The target is a MarR family transcriptional regulator from Eubacteriales.

Target sequence: MKNYSSDNIGYLINKASRSLRWQLNKSLEKYNITSTQWSVLKDLNILSEKNRNQEATPAAIANRLNMDRPTMSGVMNRLVKNGWIKTETNPGDKRSQIINLTDKSKDVLFELEALSDEILIQALKEFETEEKEILKGLLIRIIDNLT

Starting nanobody, numbered sequentially along the chain: QVQLVESGGGSVQAGGSLRLSCAASGNFRSIFILGWFRQAPGKEREGVAALLVETGKTYYADSVKGRFTVSLDNAKNTVYLQMNSLKPEDTALYYCAAANKLKGRRWSSEELYNYWGQGTQVTVSA

Backbone model:
């Protein structure tokens, strides 16, 4: 694994990203959650954190995730069946449903976020606080240059 | 090995603000989560807010979302709880807590945290 391509900044950024993602994917397998299902749970969590639960309708979620409506319907049915989400009638529009995370989902979200944090602590082991701030700033500059 | 000392409690009228501080000493580098709990008279202690140390991800109880903000000053090893728009039901003894291993499934569960401060009183009058 040690070759000159490991010194390439682009390669190194991608390899670090893939290494972190690999750890997350192992945890998703443990919970028997697909990446599509995870995308839905994350979208719902973002809305909950922003106190915007009224935007948690199947149509709105499908639109935000660029997912066709038949696929969204199947994903929702599976998430409900397996206890990841629950639905309620939309008080503002009785023809639509509001989707809520269950406690089961909230626990998994926390566990994956906490696992990511522990992995990052290990990945940044023995970094000084200043080094972490410099690295963060450099990564932000890269992102800004490409968007 | 980690000691937590809260400060900043006091009395305030409804609608007011307070900032609680929790100074951490000892082996702080092993801590992955910092939390705030509160216990009102006659009630069970409940989670208020928490922060993952490395990523800064925060968690809040529904009753305080939008009013309270948890933050961390790494240079001072101090976690803060900024409490705005305080209500009488926020009256409680507030505890700082920390954990060095993931032992539970919920940020708000007491069993996750193995280091605790002695608490600081917050009183909000109508």
């Amino acid at each position: 694994m040690k070759n000159y391509s490991s010194d390439n900044i682009g390669y190194l950024i991608n390899k670090a990203s893939r290494s972190l993602r690999w750890q997350l994917n192992k945890s998703l397998e443990k919970y028997n959650i697909t990446s599509t299902q995870w995308s839905v749970l994350k979208d719902l969590n973002i809305l909950s954190e922003k106190n915007r639960n009224q935007e948690a309708t199947p149509a709105a979620i499908a639109n935000r995730l660029n997912m066709d409506r038949p696929t969204m319907s199947g994903v929702m049915n599976r998430l409900v069946k397996n206890g990841w989400i629950k639905t309620e009638t939309n008080p503002g529009d009785k023809r639509s449903q509001i989707i809520n995370l269950t406690d089961k989902s909230k626990d998994v979200l926390f566990e994956l976020e906490a696992l990511s944090d522990e992995i990052l602590i290990q990945a940044l082991k023995e970094f000084e606080t200043e080094e972490k701030e410099i690295l963060k700033g450099l990564l932000i500059r890269i992102i800004d240059n490409l968007t | 090995q980690v000691q937590l000392v809260e400060s900043g409690g006091g009395s305030v009228q409804a609608g007011g603000s307070l900032r609680l501080s929790c100074a951490a000493s000892g082996n702080f580098r092993s801590i992955f989560i910092l939390g705030w709990f509160r216990q009102a008279p006659g009630k069970e202690r409940e989670g208020v807010a928490a922060l993952l140390v490395e990523t800064g991800k925060t968690y809040y109880a529904d009753s305080v979302k939008g009013r309270f903000t948890v933050s961390l000053d790494n240079a001072k090893n101090t976690v803060y709880l900024q409490m705005n728009s305080l209500k009488p039901e926020d009256t409680a003894l507030y505890y700082c807590a920390a954990a060095n291993k993931l032992k539970g499934r919920r940020w708000s569960s007491e069993e996750l945290y193995n280091y605790w401060g002695q608490g600081t009183q917050v009183t909000v009058s109508a």

Nothing here was measured in the lab: all structures and effects on binding are computed predictions.

The first variant, I33F in CDR1, ranked far lower than the starting nanobody. I33 had rested against the target's F110, and with phenylalanine in its place the complex could not be modelled reliably. The larger ring may not have fitted beside F110.

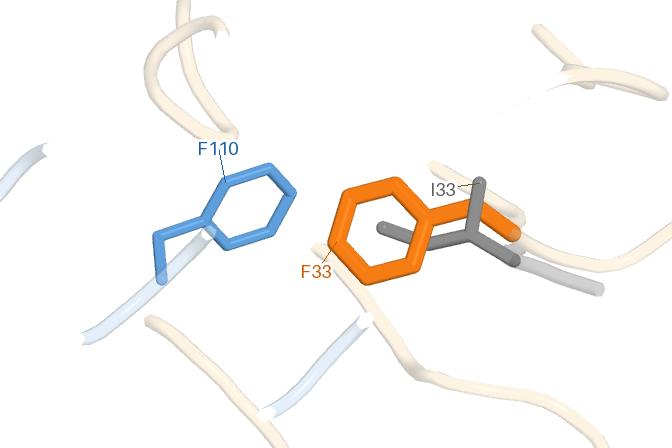
I33F beside target F110, with the old side chain in gray, the new one in orange and the target in blue. Throughout, dashed lines are the polar contacts of just the one model drawn; the text counts only contacts that most of the models share.

With F32I/T55S, the modelled interaction got stronger. In CDR1, isoleucine kept the contact with target E118 but gave up A114. In CDR2, serine preserved both the backbone and side-chain hydrogen bonds to target D117, and the binder's E54 settled against that aspartate. Smaller side chains may have eased the fit, though this variant alone could not separate their effects. It became the current lead.

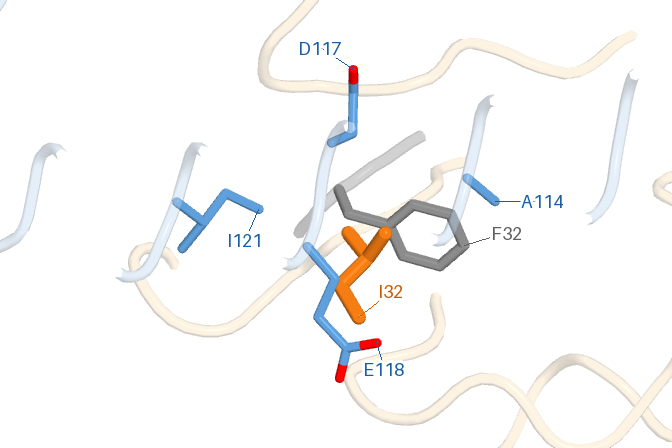
F32I with target A114, D117, E118 and I121.

L112P, in CDR3, was computed to be unfavorable. Leucine had touched the target's F110, whereas proline made no lasting contact. Either the lost hydrophobic contact or proline's constraint on the backbone could have been responsible.

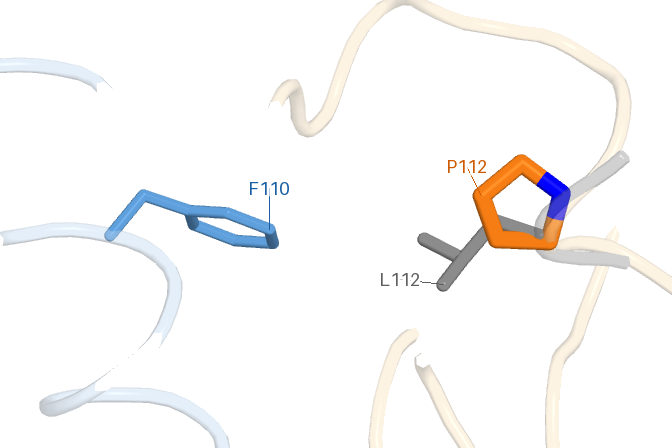
L112P near target F110.

Next came S55K, which was expected to be a much weaker binder. Lysine formed a salt bridge to target E113 and a hydrogen bond to S116, but the side-chain hydrogen bond to D117 disappeared, as did the one between binder Y59 and target E113. A long, flexible side chain was apparently a poor trade for a small, well-placed hydroxyl.

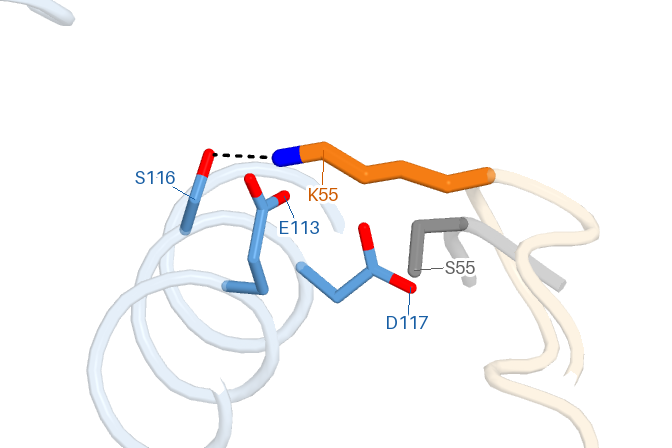
S55K with target E113, S116 and D117.

Y59S, in CDR2, ranked far higher. Serine lost tyrosine's hydrogen bond to target E113 but still touched F110, and the binder's A50 and L52 now reached that ring too. Elsewhere, binder S55 gained contact with target E113, E54 lost its backbone hydrogen bond to D117 and its salt bridge to K132, and L112 left F110. Removing the bulky tyrosine plausibly let CDR2 close around F110, outweighing those losses. The current lead now carried F32I/T55S/Y59S.

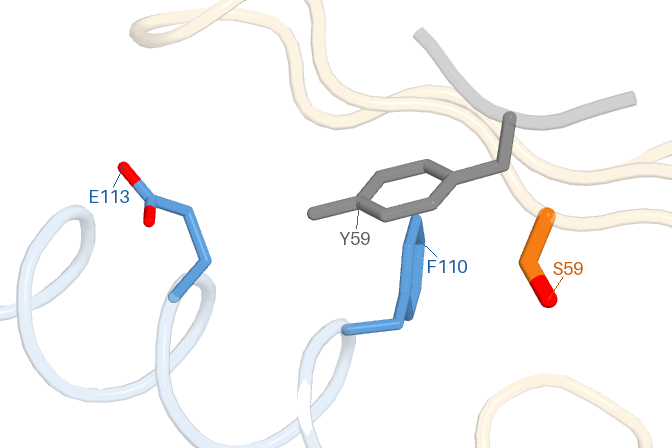
Y59S with target F110 and E113.

The CDR1 mutation I31R made the modelled interaction much weaker. Both residues only grazed the target's I121, while the binder's L102 shifted from target E118 toward E111. These small changes did not explain so large a drop.

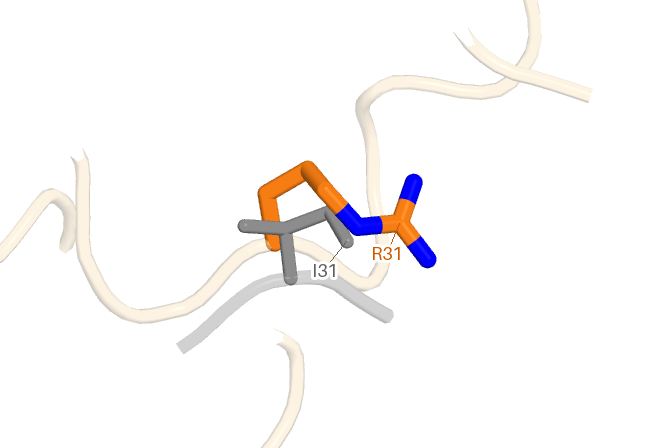
I31R, with no target residue near enough to draw.

L52Y was computed to be highly unfavorable. This CDR2 leucine had nestled among the target's F110, E113 and A114, and the tyrosine variant had no reliable binding arrangement. A long, rigid ring with a polar tip probably suited that space poorly.

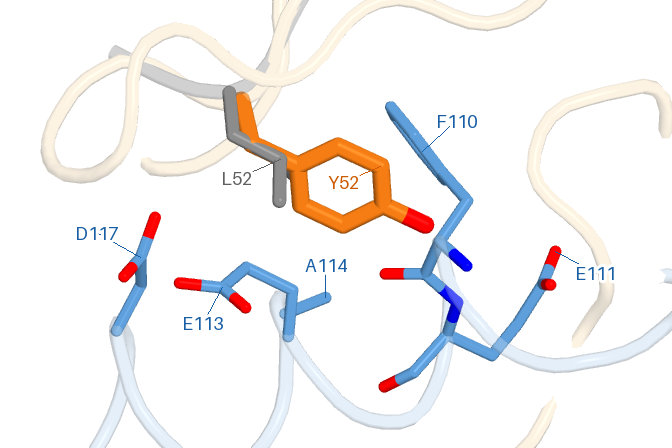
L52Y laid onto the earlier design's pose, with target F110, E111, E113, A114 and D117.

A50V/L52P ranked far below the current lead. Both original residues had touched target F110, and without them the nanobody's placement became uncertain. Proline may have distorted CDR2 while removing leucine's contacts, but its effect could not be separated from valine's.

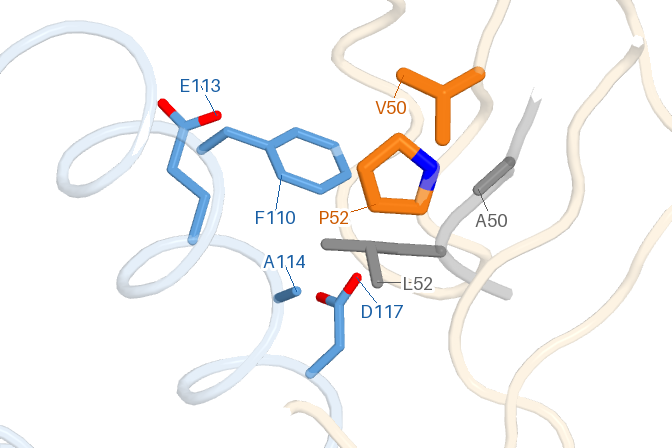
A50V/L52P with target F110, E113, A114 and D117.

I31Q was expected to give a much weaker binder. Glutamine, like isoleucine, hardly reached target I121, and binder L102 again lost target E118. Since both a charged and a neutral polar replacement fared badly, I31 may help shape the nanobody's own loops, although the target contacts could not establish that.

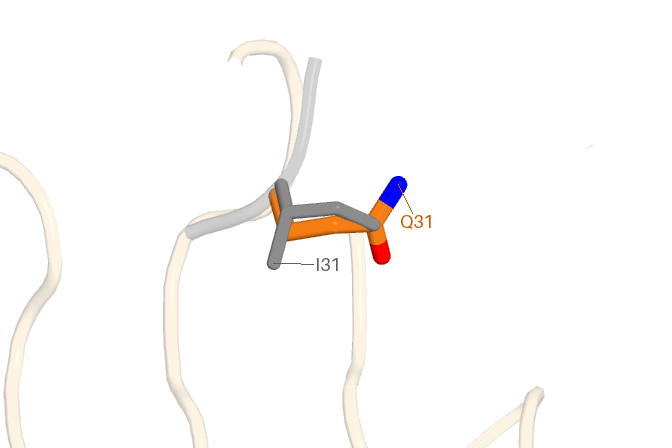
I31Q, with no target residue within drawing range.

Restoring the original phenylalanine with I32F weakened the modelled interaction. The ring added target A114 and D117 to the existing contacts with E118 and I121, but binder S55 lost target E113 and binder L102 lost E118. Its bulk seems to have displaced neighboring contacts, suggesting that F32I had contributed to the earlier gain.

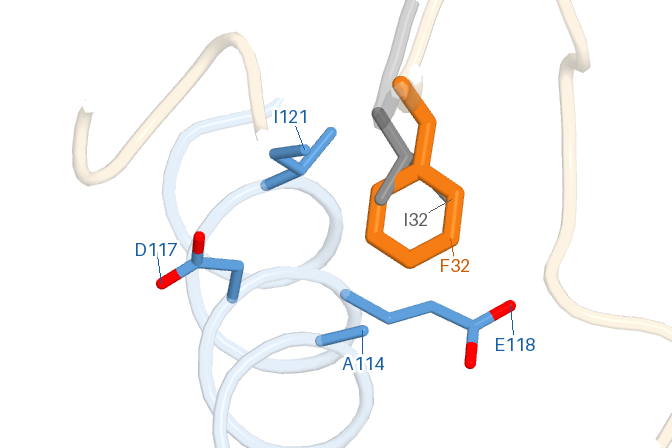
I32F with target A114, D117, E118 and I121.

In CDR3, L102N ranked far lower. Leucine had spanned the target's A114, L115 and E118, while asparagine retained only L115, and binder R106 also came away from target E111. A polar amide was likely a poor match for the nonpolar surface of A114 and L115.

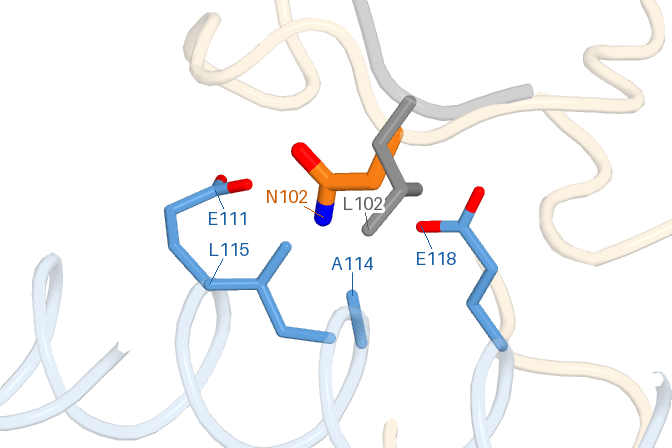
L102N with target E111, A114, L115 and E118.

The pair S55A/L102V was computed to be unfavorable. Valine kept leucine's target partners and added a backbone hydrogen bond to E118. Alanine kept the backbone hydrogen bond to target D117 but could not make the side-chain one, and binder E54 lost target I121. The missing hydroxyl is a plausible cause, though the shorter valine may also have mattered.

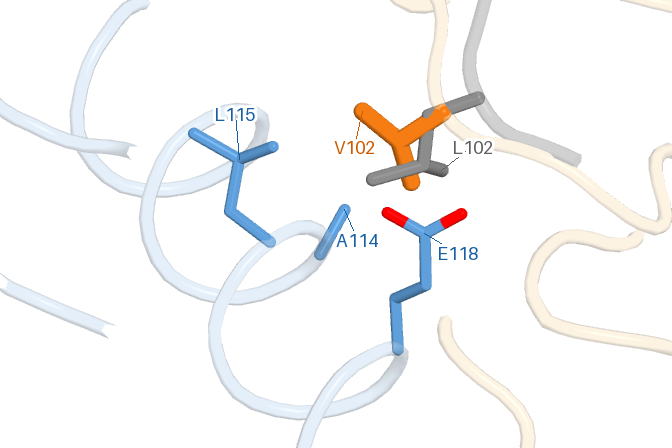
L102V with target A114, L115 and E118.

With L52I, the modelled interaction got much weaker. Where leucine had lain against target F110, E113 and A114, its isomer yielded no dependable complex. Isoleucine is similarly hydrophobic but branches closer to the backbone, so this site appears to select for shape.

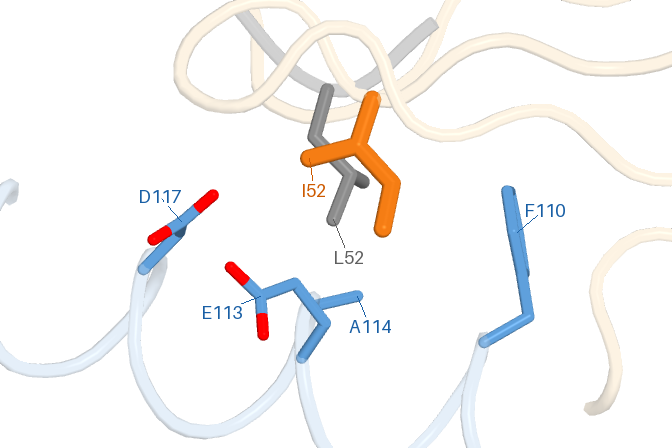
L52I with target F110, E113, A114 and D117.

R29I/I32L, both in CDR1, ranked about level with the current lead, which was kept. The salt bridge from R29 to target E128 vanished, while L32 touched target A114 and D117 as well as E118 and I121. Binder K101 also replaced L102 against E118. The gains and losses may have cancelled, or each mutation may have mattered little.

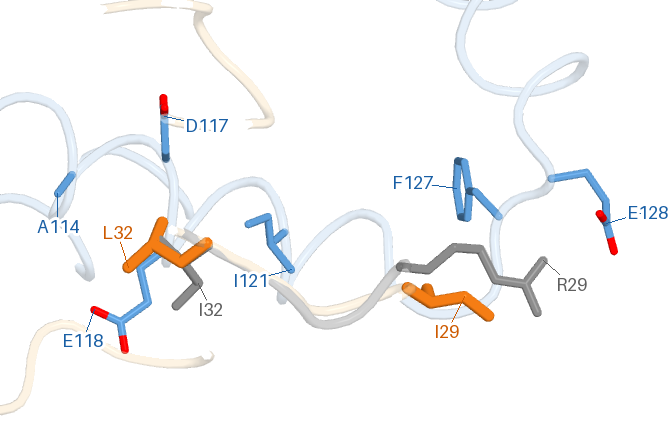
R29I/I32L with target A114, D117, E118, I121, F127 and E128.

A50V/L102I was expected to be a weaker binder. Valine still touched target F110, and isoleucine still covered A114, L115 and E118, so the contacts offered no explanation. Both new side chains branch near the backbone, which might have subtly worsened the fit.

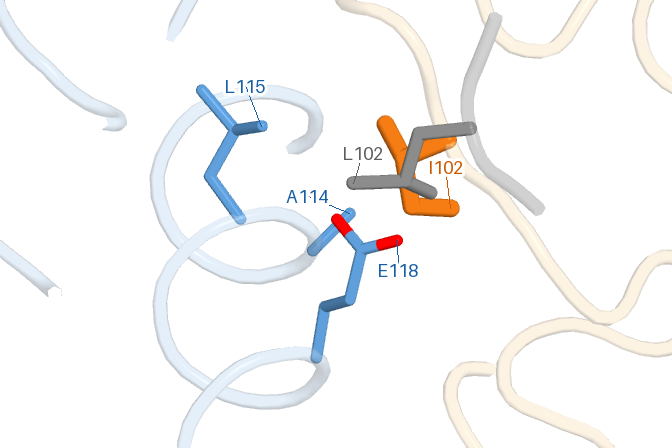
L102I with target A114, L115 and E118.

R29L/K57N was computed to be strongly unfavorable. It removed the salt bridges from R29 to target E128 and from K57, in CDR2, to target E49. Asparagine lay against target F110 and E113, and binder R106 lost its hydrogen bond to the backbone of target D107. Binder K65 gained a salt bridge to target D103, but the like-charged binder D62 also came near that aspartate. Because losing R29 had been tolerated alongside I32L, K57N is the likelier cause, though it was never tried alone.

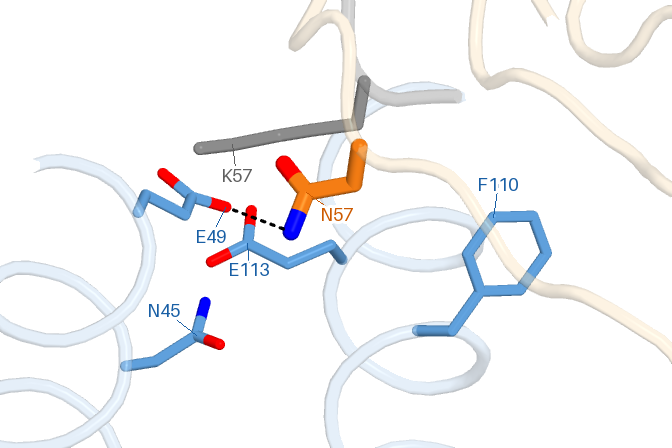
K57N with target N45, E49, F110 and E113.

The best design overall was F32I/T55S/Y59S, which ranked far higher than the start and had a confidently predicted interface.

Final sequence: QVQLVESGGGSVQAGGSLRLSCAASGNFRSIIILGWFRQAPGKEREGVAALLVESGKTSYADSVKGRFTVSLDNAKNTVYLQMNSLKPEDTALYYCAAANKLKGRRWSSEELYNYWGQGTQVTVSA

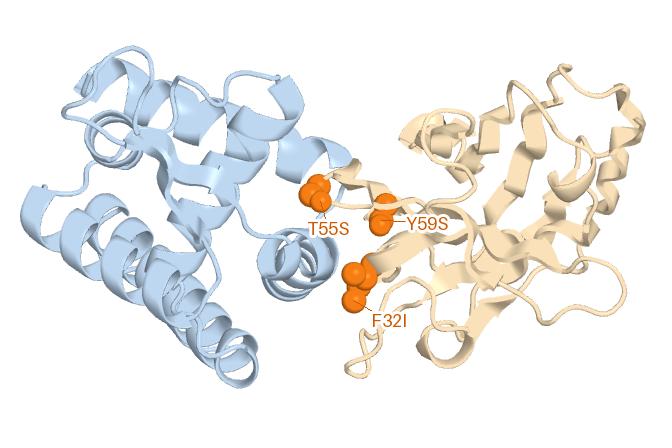
The final complex, with the target in pale blue, the nanobody in pale orange and the side chains that differ from the start as orange spheres.

The predictions favor a binder that fits closely along the target's helix from D107 to I121. Target F110 is surrounded by the binder's I33, A50, L52, S59 and W107. Leucine was preferred over every alternative tried at 52, and a small serine was far better than tyrosine at 59. Further along, the target's A114, L115, E118 and I121 suit medium-sized aliphatic side chains: leucine at binder position 102, and isoleucine or possibly leucine at 32.

Around this core, the predictions favor a small hydroxyl at binder position 55 for target D117, and probably a lysine at 57 for target E49. The binder's R29 salt bridge looks more dispensable, while I31 is worth keeping despite its slight contact. The changes to avoid in the binder are aromatic rings at 32, 33 and 52, polar residues at 31 and 102, lysine at 55, and proline at 112 and probably 52. Even on this acidic surface, a close fit appeared to count for more than added positive charge.